# A nanobody interface on an ArnR1-like winged helix-turn-helix protein

The target is an ArnR1-like winged helix-turn-helix domain-containing protein from the archaeon Nitrososphaera viennensis, and the sequence used may be one domain of it.

Target sequence: MFHSSDAMSSPETRIGYLARVMKVLIENDGITVTNLAMLSRTNHKRCNVLLARLEQRGFVKIRTKGKRRYVILTERGTTFARRVVEVSQLQFWLCA

The site spans helical residues (L25, I26, E75, T78, T79, R82), strand residues (K61, R63, T64, K65, Y70, I72, L73) and loop residues (D29, G30, T74). The binder is a 112-residue nanobody, numbered sequentially along its chain rather than by an antibody scheme.

Starting design: EVQLVESGGGLVQAGGSLRLSCVASGIEFLSPHMAWYRQPPGNERDWVATINSVVELYADSVKGRFTVSRDNAKNTLYLQMNSLEPEDTATYYCWDPKKMIWGQGTLVTVSS

A model of the two together, with the target as the first chain:
């Protein structure tokens, strides 16, 4: 017997994952990679893959202080993050 | 409407110092995570410093010369800029990432 909640627990899309990470970065500028992964409900490996891509495109800067790595959104990154979150929110129309 | 207002910019000789301030308008509080950016003439806005409850972080170009701080009792974010160089000439903005608002900017001109 299937319930509609099963569809709501389906694996997250790439845009949904990206939006979750972007929202955490907007709300927590200067967050550690560890806390970013934890709050975004992902793991270090997946998070680091995404961060490397974002850094390559100039969307984030990574700074090491002591034993920790911190993530800073750039101006380009902030604009990108806002657009991603907005697009992700608009996708919910398809369910209404 | 919440606005961020920077102040303290001006003309200063190389080697000099300035202290920038940023306050939120009305009864609003600055977010726990705040940052300073700068936009040199004809260039992109660049990250300068970030402060949150855990850490202060700086761009390599300003590390050791600039200090970000805040005074929660005054609801004010500060940027102390020492040993200023002509390359520091820019419009300086405070940024509240949680509220997604920029200040209007304050111009800093450093002459040689």
């Amino acid at each position: 017997m299937f319930h509609s909640s099963d569809a709501m627990s389906s694996p997250e899309t790439r845009i949904g994952y990206l939006a979750r990470v972007m929202k955490v970065l907007i709300e927590n500028d200067g967050i550690t990679v560890t806390n970013l992964a934890m709050l975004s409900r992902t793991n270090h490996k997946r998070c680091n893959v995404l961060l490397a891509r974002l850094e390559q495109r100039g969307f984030v800067k990574i700074r090491t202080k002591g034993k920790r790595r911190y993530v800073i959104l750039t101006e380009r990154g902030t604009t990108f993050a806002r657009r991603v979150v907005e697009v992700s929110q608009l996708q919910f129309w398809l369910c209404a | 409407e919440v606005q961020l207002v920077e102040s303290g910019g001006g003309l200063v000789q190389a080697g000099g110092s300035l202290r920038l301030s940023c306050v939120a308008s009305g009864i609003e509080f600055l977010s726990p995570h705040m940052a300073w950016y700068r936009q040199p003439p004809g260039n992109e806005r660049d990250w300068v410093a970030t402060i949150n409850s855990v850490v202060e972080l700086y761009a390599d170009s300003v590390k050791g010369r600039f200090t970000v701080s805040r005074d929660n009792a005054k609801n004010t974010l500060y940027l102390q800029m020492n040993s200023l160089e002509p390359e520091d000439t820019a419009t300086y903005y405070c940024w509240d990432p949680k509220k997604m608002i920029w200040g209007q900017g304050t111009l800093v001109t450093v002459s040689s």

At the start, the binder's CDR2 lies mainly against the strands, while CDR3 meets target D29, T78 and R82. CDR1 and several framework residues also take part. All structures and effects on binding described here are computed, so they are plausible estimates and not measurements. Each trial makes one replacement in the running best and is judged against it.

## Positions 97 and 57, facing the helices and the strands

The first trial makes the replacement P97R in CDR3, and predicted affinity increases. The proline only rests against target D29. The arginine forms a salt bridge with that aspartate and hydrogen-bonds to the backbone of target L25 and I26, which probably rewards its long reach and hydrogen-bond donors. Elsewhere, binder Y37, L57 and W95 gain contacts, while W47, N52 and E56 give some up. P97R is carried forward.

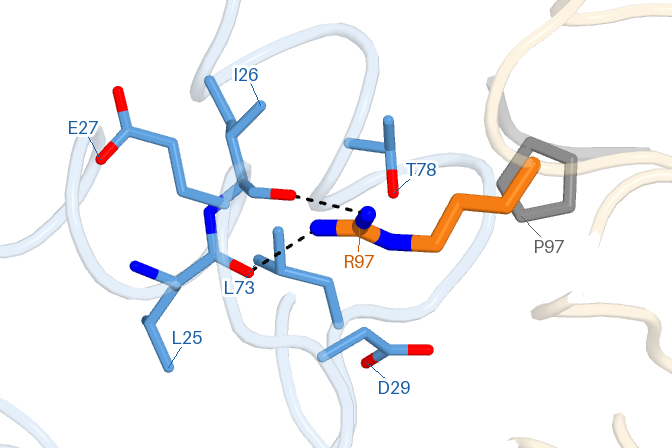
P97R near target L25, I26 and D29, with the old binder laid onto the new pose; in the close-ups the old side chain is gray, the new one orange and the target's residues blue. Each close-up shows one of several predicted models, with close polar atoms joined by dashes; the text counts only contacts that most of the models share.

With R97F, the design comes out behind in the prediction. The phenylalanine lies against target L73 but can make neither the salt bridge to D29 nor the hydrogen bonds to the L25 and I26 backbone. Binder W95 also leaves target T74. The new hydrophobic contact apparently does not repay these losses.

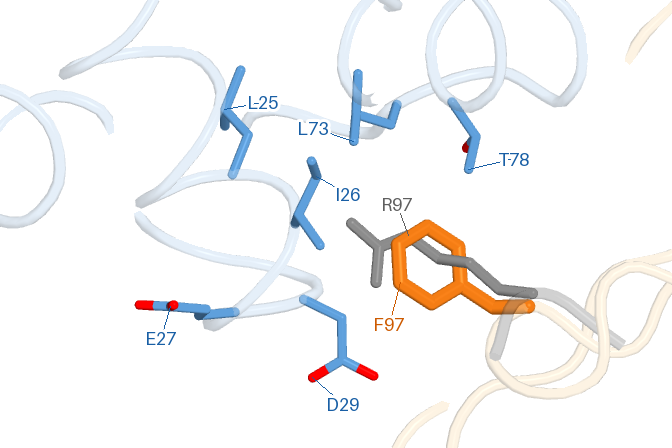
R97F with target L25, I26, D29 and L73.

L57T, in CDR2, has a strongly negative predicted effect. The leucine covers target R63 and I72, whereas the threonine variant cannot be placed on the target with confidence. A shorter, more polar side chain may leave this greasy patch uncovered.

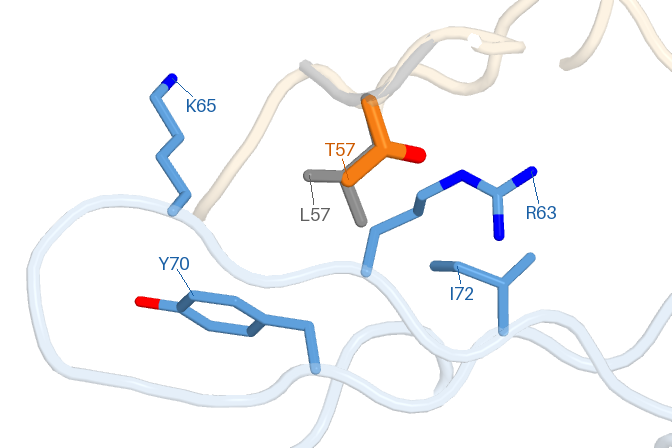
L57T near target R63, K65, Y70 and I72, with the variant laid onto the earlier design's pose.

R97I scores far below the running best in the prediction. No reliable arrangement of the complex emerges, so there are no new contacts to inspect. Isoleucine lacks the charge and donors that arginine offers target D29 and the nearby backbone, a likely cause of the decline.

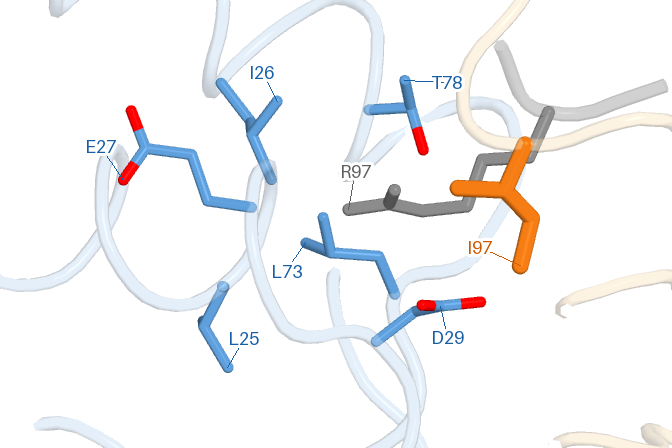
R97I among target L25, I26, D29 and T78.

## The CDR2 and CDR3 loops

When CDR2 receives T50L, predicted affinity decreases. The threonine touches target I72, and the leucine extends this contact to D29 and G30. Its neighbours shift, however: binder D46 gains a salt bridge with target K61, and W47 and E56 regain contacts, while H33, Y37 and L57 lose their contacts with target D29, the E75 backbone and R63, respectively. The larger side chain may be crowding the interface.

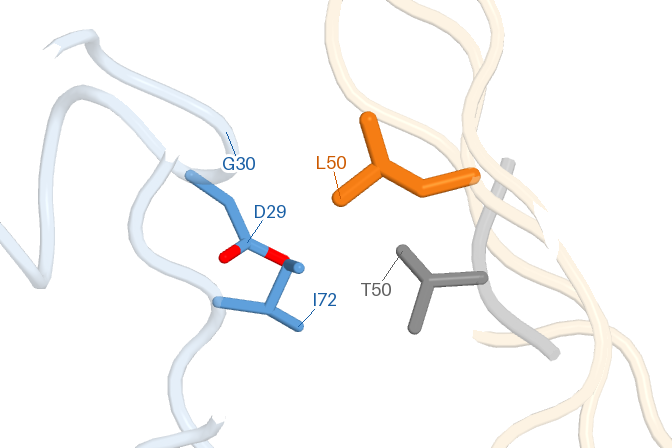
T50L beside target D29, G30 and I72.

The predicted effect of V54A, also in CDR2, is negative. The valine leans on the ring of target Y70, but the alanine keeps no stable contact with the target. Binder H33 and R45 pick up interactions, while Y37, L57 and W95 lose some. Shortening the side chain plausibly removes useful hydrophobic cover from the tyrosine.

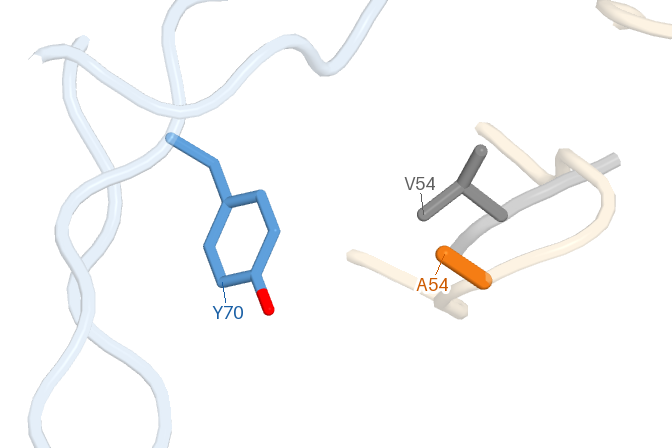
V54A next to target Y70.

K98G, in CDR3, comes out ahead in the prediction. The lysine's backbone forms a hydrogen bond with target R82, whereas the glycine has no lasting contact, so the contacts do not explain the gain. Extra loop flexibility or the removal of a positive charge near R82 could contribute. This replacement joins P97R in the running best.

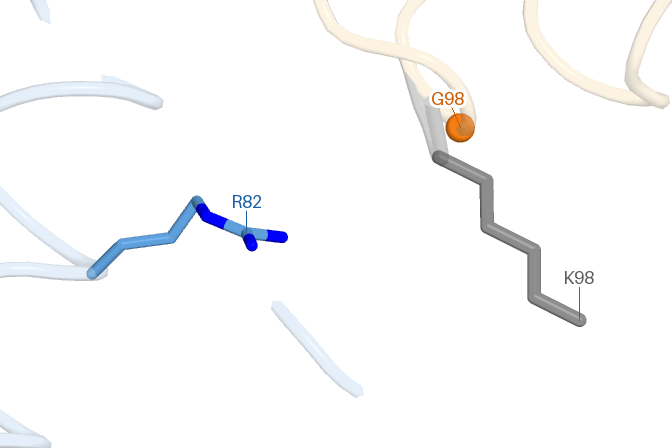
K98G and target R82.

Predicted affinity increases with N52T in CDR2. The asparagine both touches target D29 and hydrogen-bonds to it, and the threonine keeps only the packing. Meanwhile, the backbone of binder H33 gains a hydrogen bond to D29, and binder W47 returns to target I72. The compact threonine may let these neighbours settle more closely. N52T is retained as well.

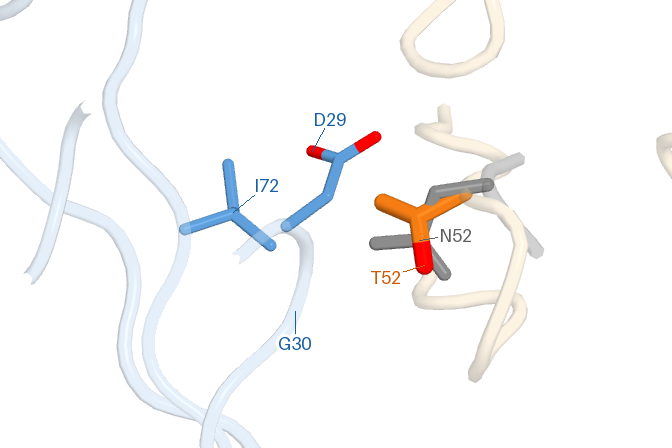
N52T with target D29, G30 and I72.

For R97V, the predicted effect is strongly negative. In the current running best, the arginine hydrogen-bonds to the backbone of target I26 and lies along I26 and T78. The valine merely grazes T78 and R82. Binder H33 also loses its hydrogen bonds to target D29, and binder D60 its salt bridge with target R63. A short nonpolar residue seems unable to span the gap that arginine fills.

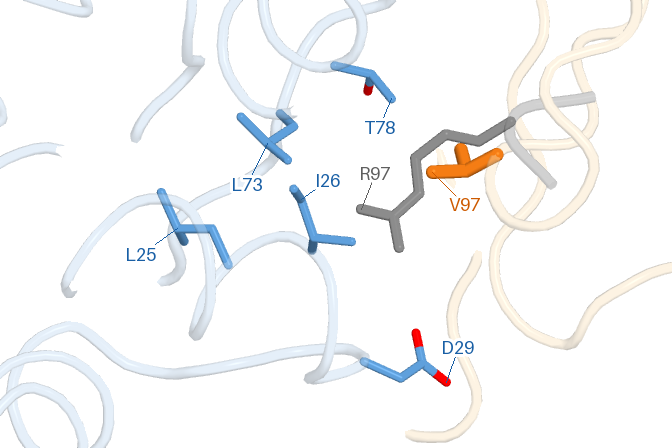
R97V near target I26, D29 and T78.

## CDR2 and the target's strands

V55N scores below the running best in the prediction. The valine sits against target K65 and Y70, while the asparagine touches and hydrogen-bonds to K65 but abandons Y70. Binder S53 and L57 make new contacts, yet H33 loses its backbone bond to target D29, W47 leaves I72 and L57 leaves R63. Nonpolar contact with the tyrosine appears to be worth more here than a hydrogen bond to a flexible lysine.

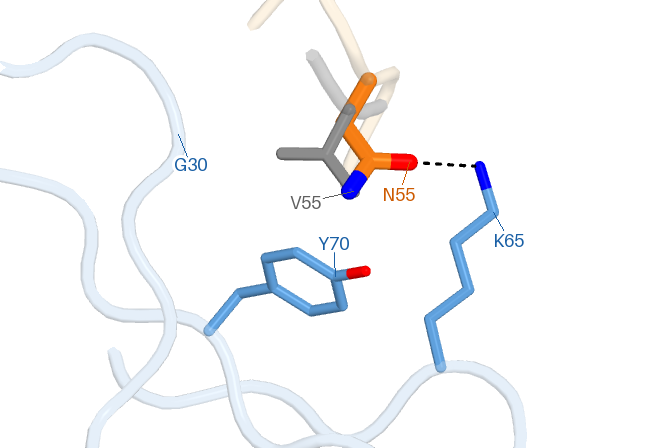
V55N beside target K65 and Y70.

With T50M, predicted affinity decreases sharply. Methionine contacts target I72 just as threonine does, and binder H33 loses its backbone hydrogen bond to target D29. This modest change hardly accounts for so large a drop, although the result agrees with T50L in suggesting that space is limited.

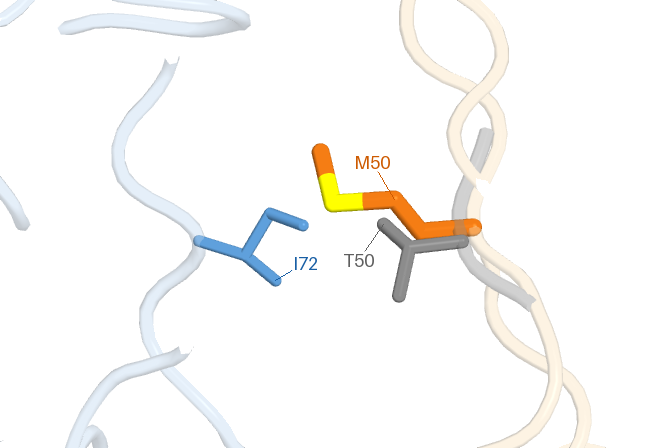
T50M against target I72.

The V55Y variant comes out far behind in the prediction. In place of the valine's fit against target K65 and Y70, the model finds no dependable binding mode. The aromatic ring is probably too large, and together with V55N this points to a need for a side chain that is both small and nonpolar.

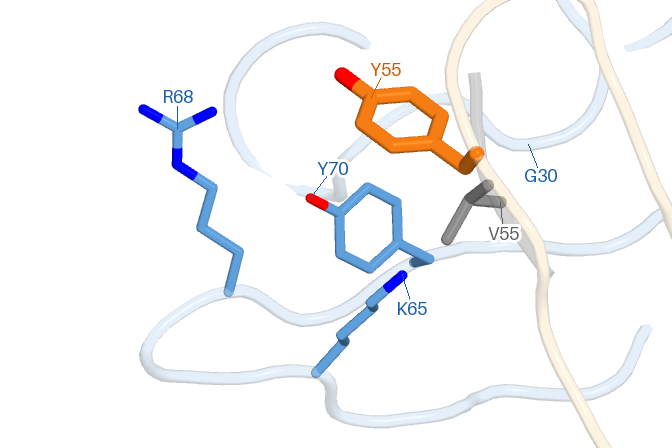
V55Y with target K65, R68 and Y70.

E56D leaves predicted affinity essentially unchanged. Either acid forms a salt bridge with target K65, presumably because the lysine is flexible enough to meet the shorter side chain. The running best keeps its glutamate.

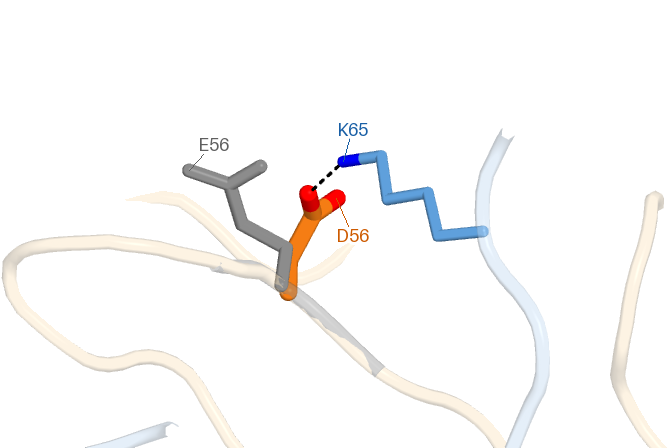
E56D and target K65.

The replacement L57F scores far below the running best in the prediction. The phenylalanine keeps the leucine's contacts with target R63, Y70 and I72 and adds K65, and binder V54 now reaches target G30. However, the binder loses the H33 backbone bond to target D29, the W47 contact with I72 and the D60 salt bridge with R63. The ring may wedge the surrounding surfaces apart. Since threonine also fares badly, both size and hydrophobicity seem to matter at this position.

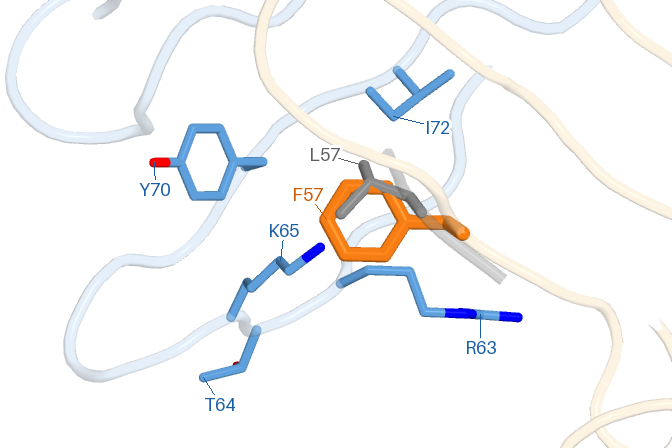
L57F among target R63, K65, Y70 and I72.

## CDR1 and CDR3 at the loops and helices

The predicted effect of H33V, in CDR1, is about neutral. The histidine touches target D29 and hydrogen-bonds to it through both side chain and backbone. The valine retains only the packing, and binder R97 no longer rests on target I26. These hydrogen bonds therefore seem dispensable, which cautions against blaming their loss alone for earlier declines. The histidine stays.

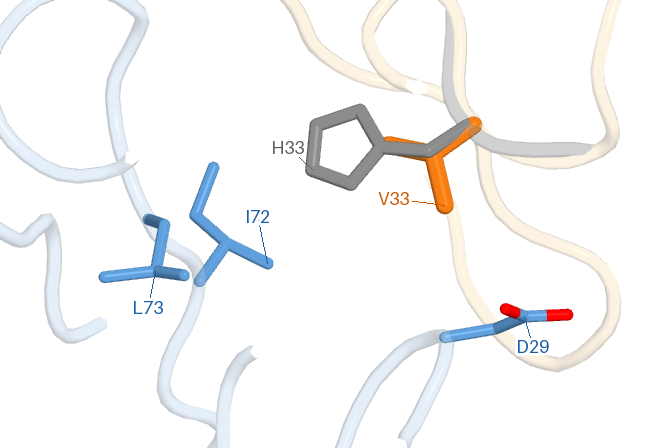
H33V near target D29, I72 and L73.

W95Q, in CDR3, brings a large decrease in predicted affinity. The tryptophan spreads across target T74, E75 and T78, and with glutamine the position of the binder becomes uncertain. A narrow, polar side chain probably cannot substitute for the broad indole ring at the start of this helix.

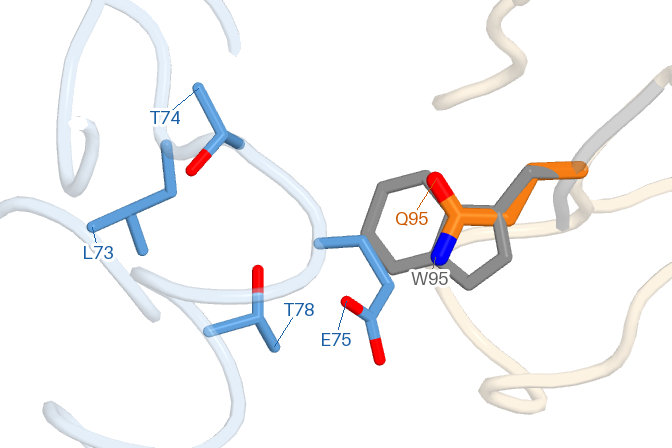
W95Q near target T74, E75 and T78, with the variant laid onto the earlier design's pose.

R97D comes out far behind in the prediction. Arginine's contacts with target I26 and T78 give way to a complex that cannot be modelled confidently. Aspartate is short, offers no side-chain donor to the I26 backbone and may be repelled by target D29.

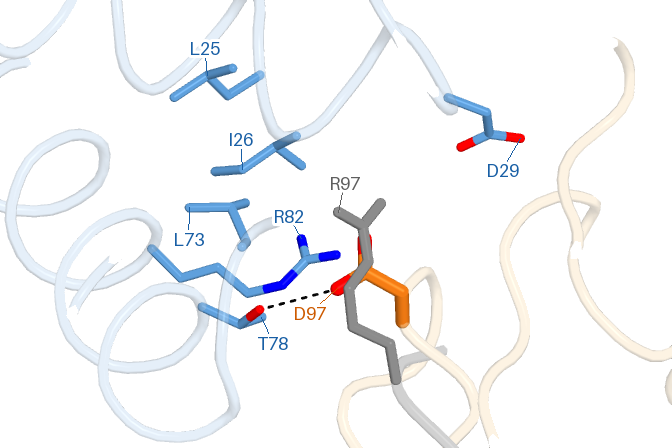
R97D with target I26, D29, T78 and R82.

## The interface as a whole

The best design overall carries P97R, K98G and N52T. It scores far above the starting design in the prediction, and its interface is modelled with confidence.

Final design: EVQLVESGGGLVQAGGSLRLSCVASGIEFLSPHMAWYRQPPGNERDWVATITSVVELYADSVKGRFTVSRDNAKNTLYLQMNSLEPEDTATYYCWDRGKMIWGQGTLVTVSS

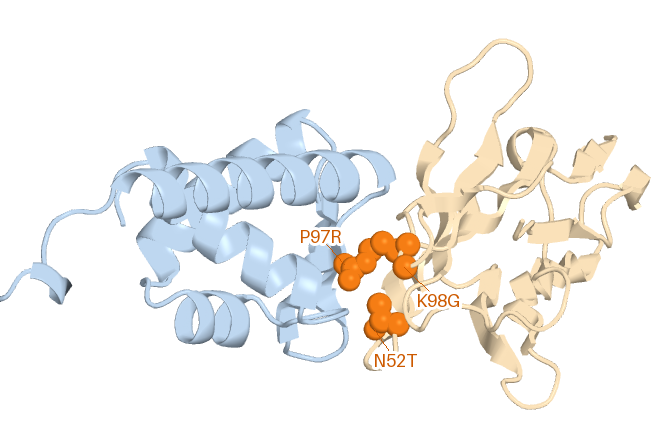
The whole final complex, with the target pale blue, the binder pale orange and the side chains that differ from the start shown as orange spheres.

On the helical side of the site, the predictions favor arginine at binder position 97, long enough to lie along target T78 and donate a hydrogen bond to the I26 backbone. Proline, phenylalanine, isoleucine, valine and aspartate all do less well. They also favor the broad tryptophan at 95 over glutamine, and glycine over lysine at 98. Binder Y37, M100 and W102 add contacts with the helix running from target E75 to R82, although these positions are untested.

On the strands, the predictions favor closely fitting aliphatic side chains: leucine at binder position 57 over target R63, Y70 and I72, and valines at 54 and 55 near Y70. Threonine is preferred at 50, against target I72, and at 52, against D29. Either acid at 56 can pair with target K65, and position 33 accepts histidine or valine. The changes to avoid are aromatic or polar replacements at 55 and 57, alanine at 54 and larger side chains at 50. In these models, a side chain that touches more of the target often fares worse than one that fits the available space.